The target is a DUF6221 family protein from Nocardia: MTIVEFITARLEEHEQIAQAAIESAREDTDGDTGEWFDGHIDKVSGGYVTCGAPGWPSDQGTDWGNVVFDEGYPHVEQARHIAVNDPNSALRFCRLVRAMLGHAEKVKEDELEQASVLGYIGRVVQPYTFQLMHRDIAAYWNTHPDYQPEWTTTPADA

The starting design is an 83-residue minibinder: MKEEEVEEFVKRLLEVDAEKDEDEGARIVEDFIERLREEYPDSDERIIVLVLLYAAALAIGDEDPVDFEDYIEAYARMVSRRS

Predicted complex (target, then binder):
Amino acid sequence: MTIVEFITARLEEHEQIAQAAIESAREDTDGDTGEWFDGHIDKVSGGYVTCGAPGWPSDQGTDWGNVVFDEGYPHVEQARHIAVNDPNSALRFCRLVRAMLGHAEKVKEDELEQASVLGYIGRVVQPYTFQLMHRDIAAYWNTHPDYQPEWTTTPADA
Amino acid sequence: MKEEEVEEFVKRLLEVDAEKDEDEGARIVEDFIERLREEYPDSDERIIVLVLLYAAALAIGDEDPVDFEDYIEAYARMVSRRS
Repeated sequence: MTIVEFITARLEEHEQIAQAAIESAREDTDGDTGEWFDGHIDKVSGGYVTCGAPGWPSDQGTDWGNVVFDEGYPHVEQARHIAVNDPNSALRFCRLVRAMLGHAEKVKEDELEQASVLGYIGRVVQPYTFQLMHRDIAAYWNTHPDYQPEWTTTPADA
Repeated sequence: MKEEEVEEFVKRLLEVDAEKDEDEGARIVEDFIERLREEYPDSDERIIVLVLLYAAALAIGDEDPVDFEDYIEAYARMVSRRS
């Protein structure tokens, strides 16, 4: 398995998980179920998380879905952390990583051609730059069973 | 570093005529890299890679461009797992 194949497989898994979370709540709200909102319950000093729209304090009758609500409330800080890491954020992260991989491949191709504007970037930075990027990205999943120890970067590899 | 500075770098690089001065592009890139090293002295080249990849996206006219701050944050998030 190449390092790019490993990274791509991890992205596909994260995208599928985010998409499933979005779909699972589709009938719970008219809003965007990939967008999560944190809130607090003053009476118990606890947090909660909704999707599709903010929850309380809504005398407004807002149509929202449950993500984390009920007994055993998370701390308000935990609810905030959960809401910031919603499915839309996961999908945006995957899109950013895919863009990085695509741009690195484009620079590699143009280096071979020698005459394009991207070739100037490649000629100056090529020996080390793109190896480090792939290794840094793969290291995000360095606890995965398919991760290869030889992909690990150190400052000396720069 | 701000996105506008990356845009100016790309604009300068796209205006290069390699047949008139075959080294001008490399000089522009090297000058930009030195500025990045001065601005991010502790990056271990990682920020330089990221900014150059974003610049590549601008230069090719990517149909689905990504936000510069998001690009930086995503890579910083991945790298921070090593500290």

The site is mostly helical. Target Phe93, Leu96, Met100, Asp136 and Tyr140 face binder helix 4, target His103 meets helix 3, and a hydrophobic stretch from target Val117 to Val124 receives helices 1 and 2. Every structure and effect described here comes from computational prediction of the interface, with nothing measured. Each design is made from the incumbent, the best design so far, and its mutations are kept only if it takes the incumbent's place.

Problem: What do R46Y, V49N and P65F do to the starting design?

Solution: Predicted binding is much weaker. Binder Tyr46 still touches target Asp136 but cannot form the arginine's salt bridge, and binder Arg82 loses its own bridge to that aspartate. Binder Asn49 stays against target Thr129, while Phe65 only grazes the target. The lost charge pairing may contribute.

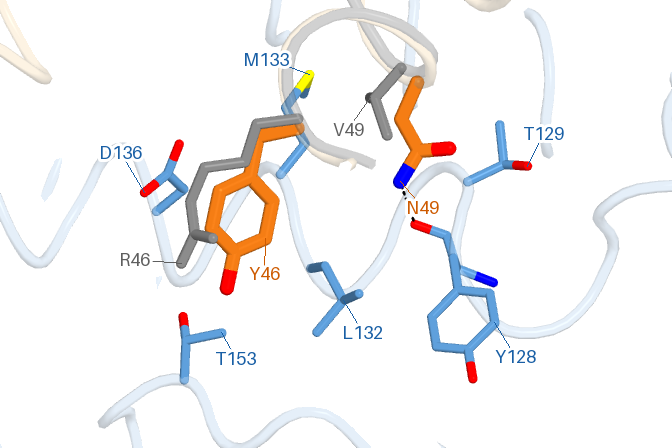
R46Y and V49N near target Thr129 and Asp136, with old side chains gray, new ones orange and target residues blue. Here and below, any dashes link polar atoms that lie close in one sampled model; the text goes by what most predictions agree on, which may be fewer bonds.

Problem: How does a design with D70E and Y75R compare?

Solution: It ranks worse. In helix 4, the longer Glu70 gains a salt bridge to target Arg95. Arg75, however, gives up the tyrosine's packing on target Met100 and Met133 and its hydrogen bond to Asp136, which plausibly outweighs the gain.

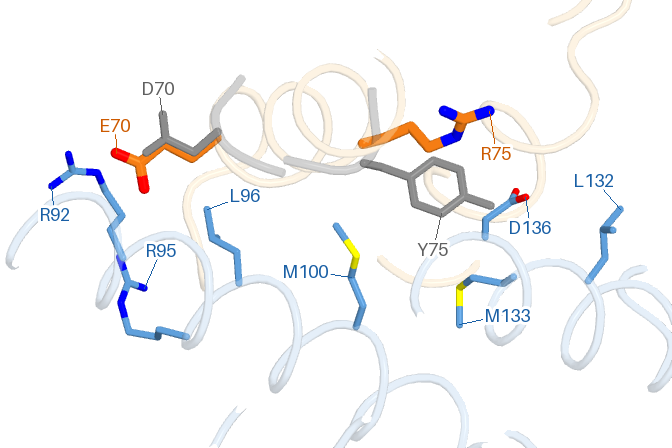
Y75R and D70E with target Arg92, Arg95, Met100 and Asp136.

Problem: What follows from L14K, D70E and R82S?

Solution: The design comes out ahead in the prediction and becomes the incumbent, carrying all three mutations forward. Binder Glu70 forms a salt bridge with target Arg92, probably thanks to its extra reach. Binder Ser82 rests on target Ala139, giving up the arginine's bonds to Asp136 and Thr153, and binder Lys14 eases away from target Val117. No single mutation can take the credit.

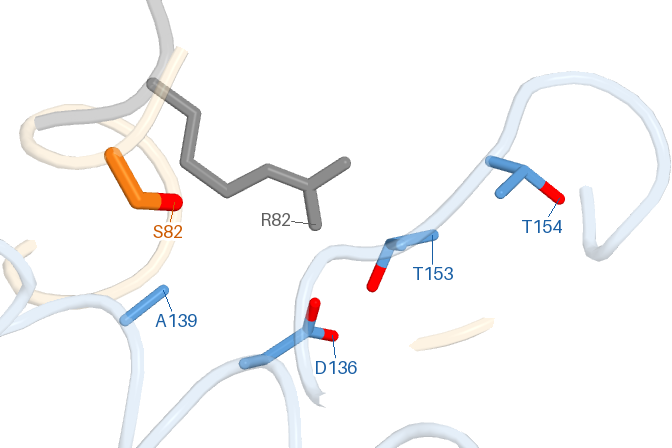
R82S beside target Asp136, Ala139 and Thr153.

Problem: How do A26K and A74F fare?

Solution: The pair is computed to be strongly unfavorable. Binder Lys26 settles against target Tyr120, and binder Phe74 reaches past target Phe93 and Leu96 to Val97 and Met100. Contacts shift as far away as helix 2, so the large ring may alter how the binder sits.

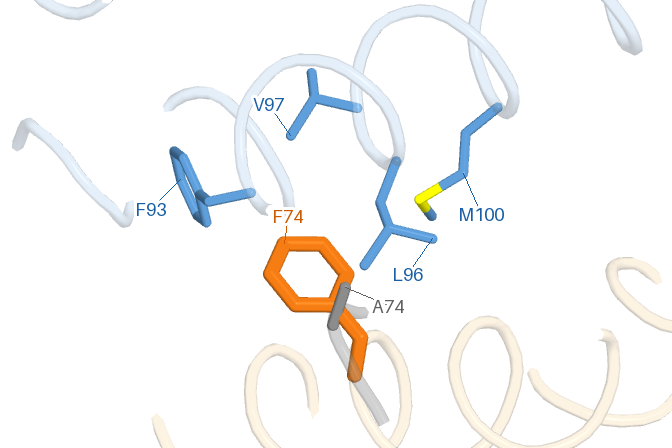
A74F among target Phe93, Leu96, Val97 and Met100.

Problem: What if A74F is paired with L53F?

Solution: This design ranks far worse. In helix 3, Phe53 gains target Thr129 but loses His103, while binder Phe74 again extends to target Val97 and Met100. Binder Asp64 loses its salt bridge to target Arg95. Added bulk in the middle of the interface may disturb its edge.

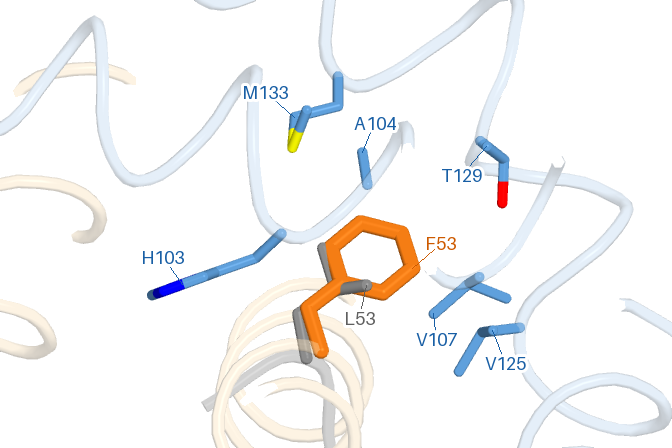
L53F with target His103, Ala104, Val107 and Met133.

Problem: What is the effect of V29I, L52M and Y75V?

Solution: The result is a far poorer predicted binder. It cannot be placed reliably, so its contacts are unknown. In the incumbent, binder Val29 meets target Tyr120 and Val124, and binder Leu52 meets target Val125. Valine at 75 seems too short to replace a tyrosine that spans target Met100, Met133, Asp136 and Ile137.

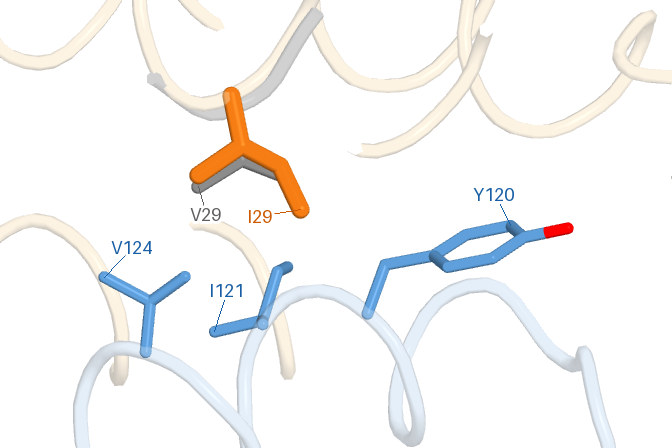
V29I laid onto the incumbent's pose, near target Tyr120, Ile121 and Val124.

Problem: Where do L13F and I33E leave the design?

Solution: Predicted binding is about the same, and the incumbent stays. Binder Phe13 keeps target Val117 and Ile121 and trades Tyr120 for Leu118. Binder Glu33 largely loses the isoleucine's contact with target Val124. Either both mutations are tolerated or their effects cancel.

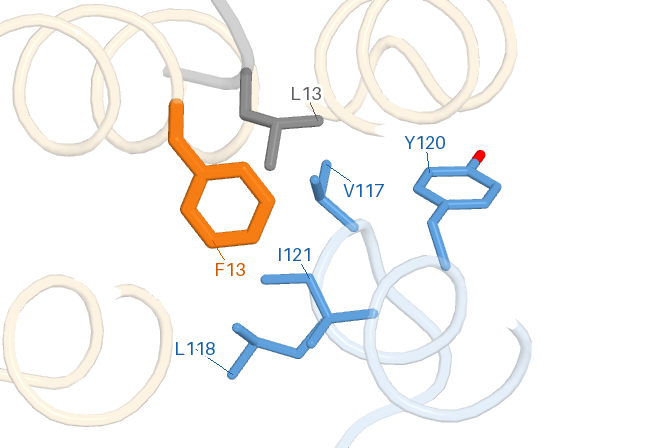
L13F against target Val117, Leu118, Tyr120 and Ile121.

Problem: What happens with G25F, P65Y and Y71F?

Solution: The design falls far behind in the prediction. Binder Phe71 retains the ring's packing but lacks the hydroxyl that bonds to target His103. Binder Tyr65 loses the proline's backbone hydrogen bond to target Arg95. These polar losses may matter more than the new packing of binder Phe25 on target Val117 and Tyr120.

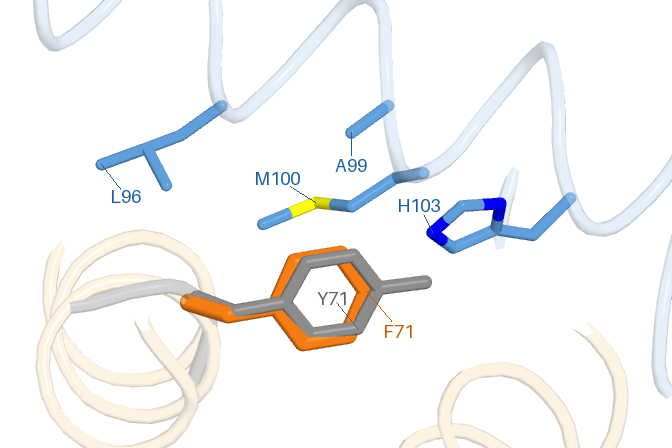
Y71F with target Ala99, Met100 and His103.

Problem: How does the prediction respond to L50R and R81I?

Solution: Modelled binding is much weaker. Binder Leu50 lies against target Met100, whereas arginine finds no lasting partner, perhaps because a charge suits this nonpolar spot poorly. Binder Ile81 still touches target Tyr140 but cannot hydrogen-bond to its backbone as the arginine does.

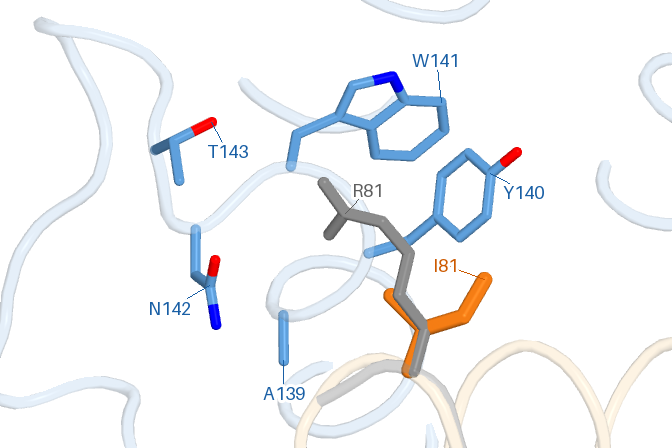
R81I near target Ala139, Tyr140 and Thr143.

Problem: What about V16I, P65Q and R81Y?

Solution: Together they rank far worse. Binder Tyr81 stays on target Tyr140 without the bond to its backbone, binder Gln65 lets go of target Arg95, and binder Ile16 only brushes target Tyr120. Both replacements at 81 hint that packing alone is insufficient, though neither is tested by itself.

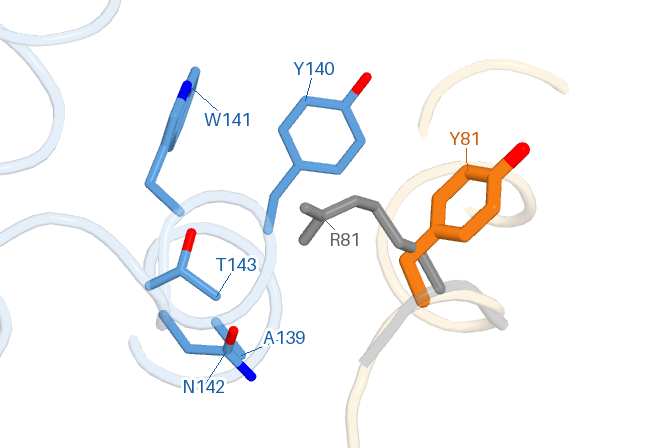
R81Y beside target Ala139, Tyr140 and Trp141.

Problem: How does a design carrying V16E, D67L and E70R rank?

Solution: It comes out far behind in the prediction, and its position on the target is uncertain. Binder Arg70 reverses the charge that pairs with target Arg92, so repulsion is a reasonable guess. V16E also puts a charge where valine meets target Tyr120, while D67L alters a residue with little target contact.

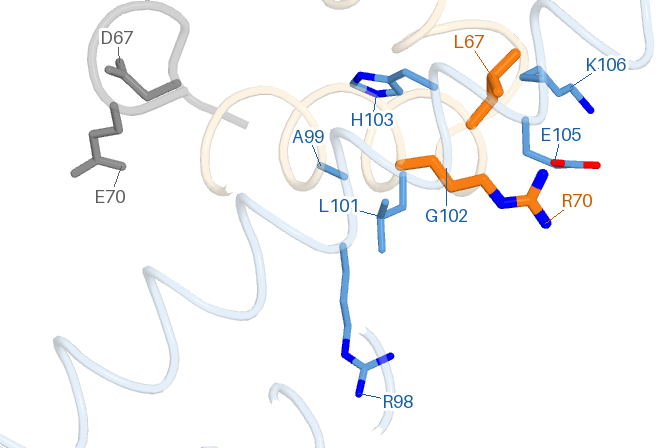
E70R and D67L laid onto the incumbent's pose, with target Arg98, Ala99, His103 and Lys106.

Problem: What comes of A59L and V66D?

Solution: They are computed to be highly unfavorable. Binder Val66 lies across target Arg95, Leu96 and Ala99, but aspartate holds none of them, suggesting that this loop position needs a nonpolar group. Binder Leu59, though larger than alanine, only skims target Val117. The hydrogen bond from binder Asp62 to target His103 also disappears.

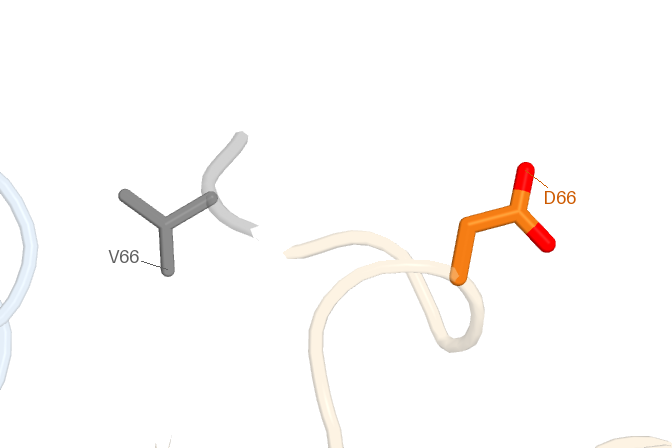
V66D with the old binder laid onto the new pose and no target residue close enough to draw.

Problem: What do A57L and I60A do in helix 3?

Solution: They make predicted binding much weaker. Binder Leu57 touches target His103 just as alanine does, while binder Ala60 loses target Leu118 and scarcely reaches Lys106. Shortening the isoleucine probably removes packing that the leucine does not restore.

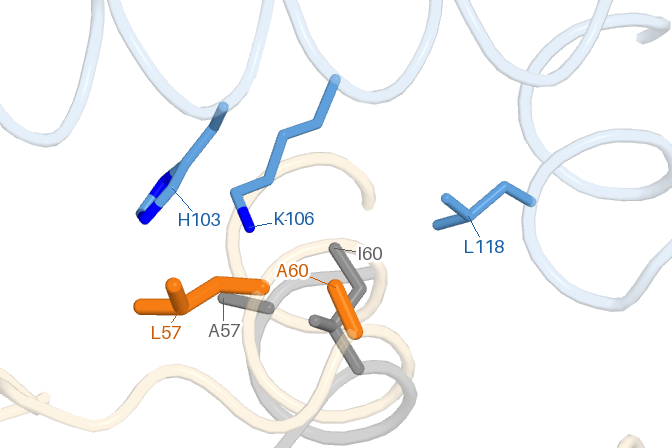
I60A and A57L with target His103, Lys106 and Leu118.

Problem: How do V29L, A56Y and E70F compare with the incumbent?

Solution: The design ranks far worse. Binder Tyr56 packs broadly around target Val107, Leu118 and Ile121 and hydrogen-bonds to Asp110, while binder Leu29 swaps target Val124 for Ile121. Binder Phe70 touches target Arg92 but forms no salt bridge. That loss, or crowding by the tyrosine, could be responsible.

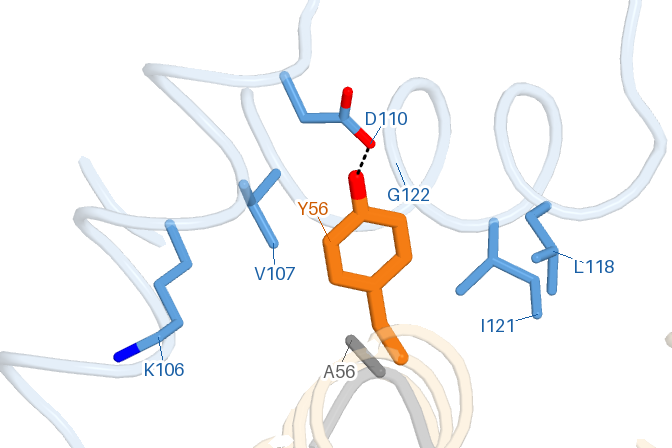
A56Y among target Val107, Asp110, Leu118 and Ile121.

Problem: What is the outcome of L13K, V66I and R77Q?

Solution: This is a poorer predicted binder. Binder Lys13 leaves the hydrophobic patch of target Val117, Tyr120 and Ile121. Binder Gln77 loses the arginine's packing on target Phe93 and its hydrogen bond to Tyr140. Binder Ile66 looks the mildest change, keeping target Arg95 and Ala99 but not Leu96.

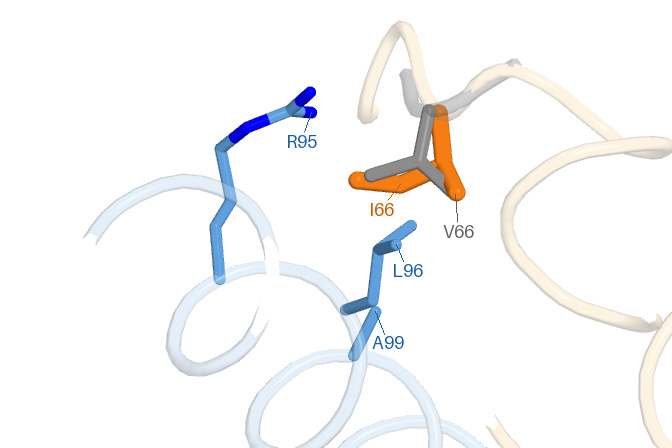
V66I near target Arg95, Leu96 and Ala99.

Problem: What results from L52M, Y71D and M78I?

Solution: Predicted binding is far weaker, and no dependable arrangement of the complex emerges. In the incumbent, binder Met78 nestles among target Phe93, Val97, Met100, Ile137 and Tyr140, and binder Tyr71 covers target Ala99, Met100 and His103. A branched isoleucine and a small, charged aspartate are unlikely to fill those spaces alike. L52M, beside target Val125, appears in both this and an earlier unplaced design, so it may also contribute.

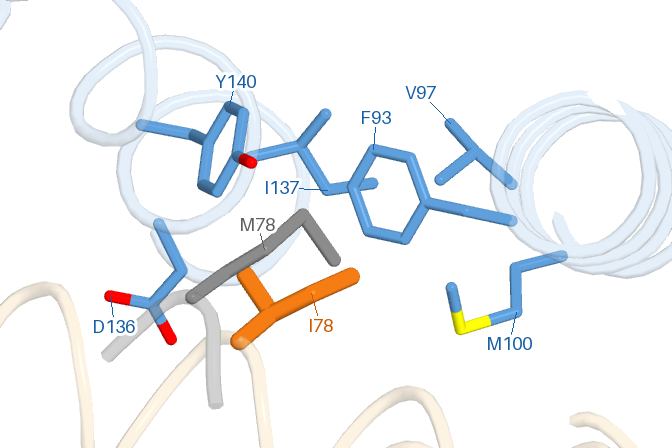
M78I with target Phe93, Val97, Met100, Ile137 and Tyr140.

Problem: How do V49M and V79I fare?

Solution: Predicted binding is stronger, and both mutations pass into the new incumbent. Binder Met49 keeps target Val125 but drops Thr129, binder Ile79 stays on target Asp136, and binder Phe9 gains target Ile121. Both mutations modestly enlarge a nonpolar side chain, but the contacts do not clearly explain the gain.

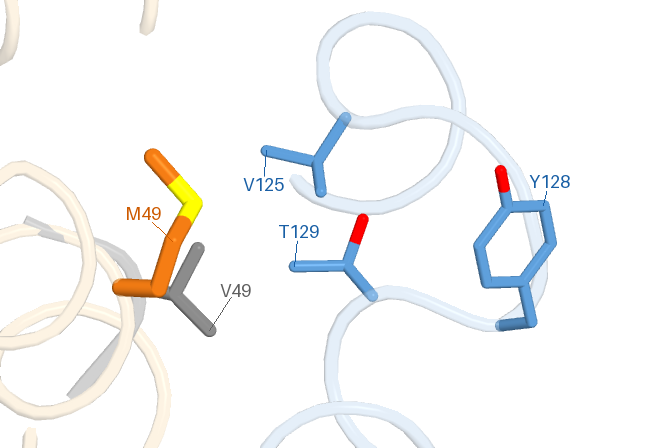
V49M beside target Val125, Tyr128 and Thr129.

Problem: What happens with M49I, L53I and A74F?

Solution: The design ranks far worse. Binder Ile49 regains target Thr129, while binder Ile53 trades target Ala104, Val107 and Met133 for Val125 and Phe130. Binder Phe74 again reaches target Val97 and Met100, and the binder loop loses its bonds to target Arg95. Every design with A74F falls far behind in the prediction, which casts suspicion on it without isolating it.

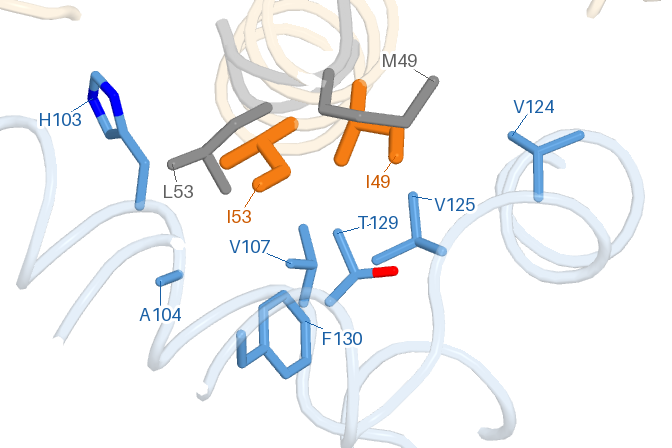
L53I and M49I with target His103, Val125, Thr129 and Phe130.

The best design overall carries L14K, V49M, D70E, V79I and R82S. It ranks far better than the start, and its interface is predicted with confidence.

Its sequence is: MKEEEVEEFVKRLKEVDAEKDEDEGARIVEDFIERLREEYPDSDERIIMLVLLYAAALAIGDEDPVDFEEYIEAYARMISRSS

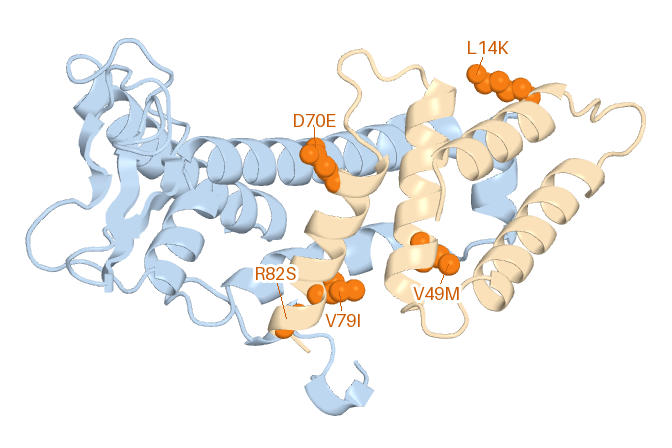
The final complex, with the target pale blue, the binder pale orange and side chains that differ from the start as orange spheres.

The predictions favor a hydrophobic center with polar bonds around it, although the role of each position is inferred from mutations made in groups. On binder helix 4, they favor Tyr71 and Tyr75, which pack on target Met100 and bond to His103 and Asp136 respectively. The same helix is best served by a small Ala74 and a flexible Met78 beside target Phe93. Nonpolar binder residues at 13, 49, 50, 52, 53, 60 and 66 cover much of the remaining site.

Around that center, the predictions favor acidic binder residues at 64 and 70, facing target Arg95 and Arg92. They also favor binder arginines at 46, for target Asp136, and at 77 and 81, for target Tyr140. They argue against aromatic bulk at binder positions 53, 56 and 74, charges at 13, 50 and 66, and giving up a hydrogen bond or salt bridge for packing alone in the binder loop or at 46, 70, 71 and 81.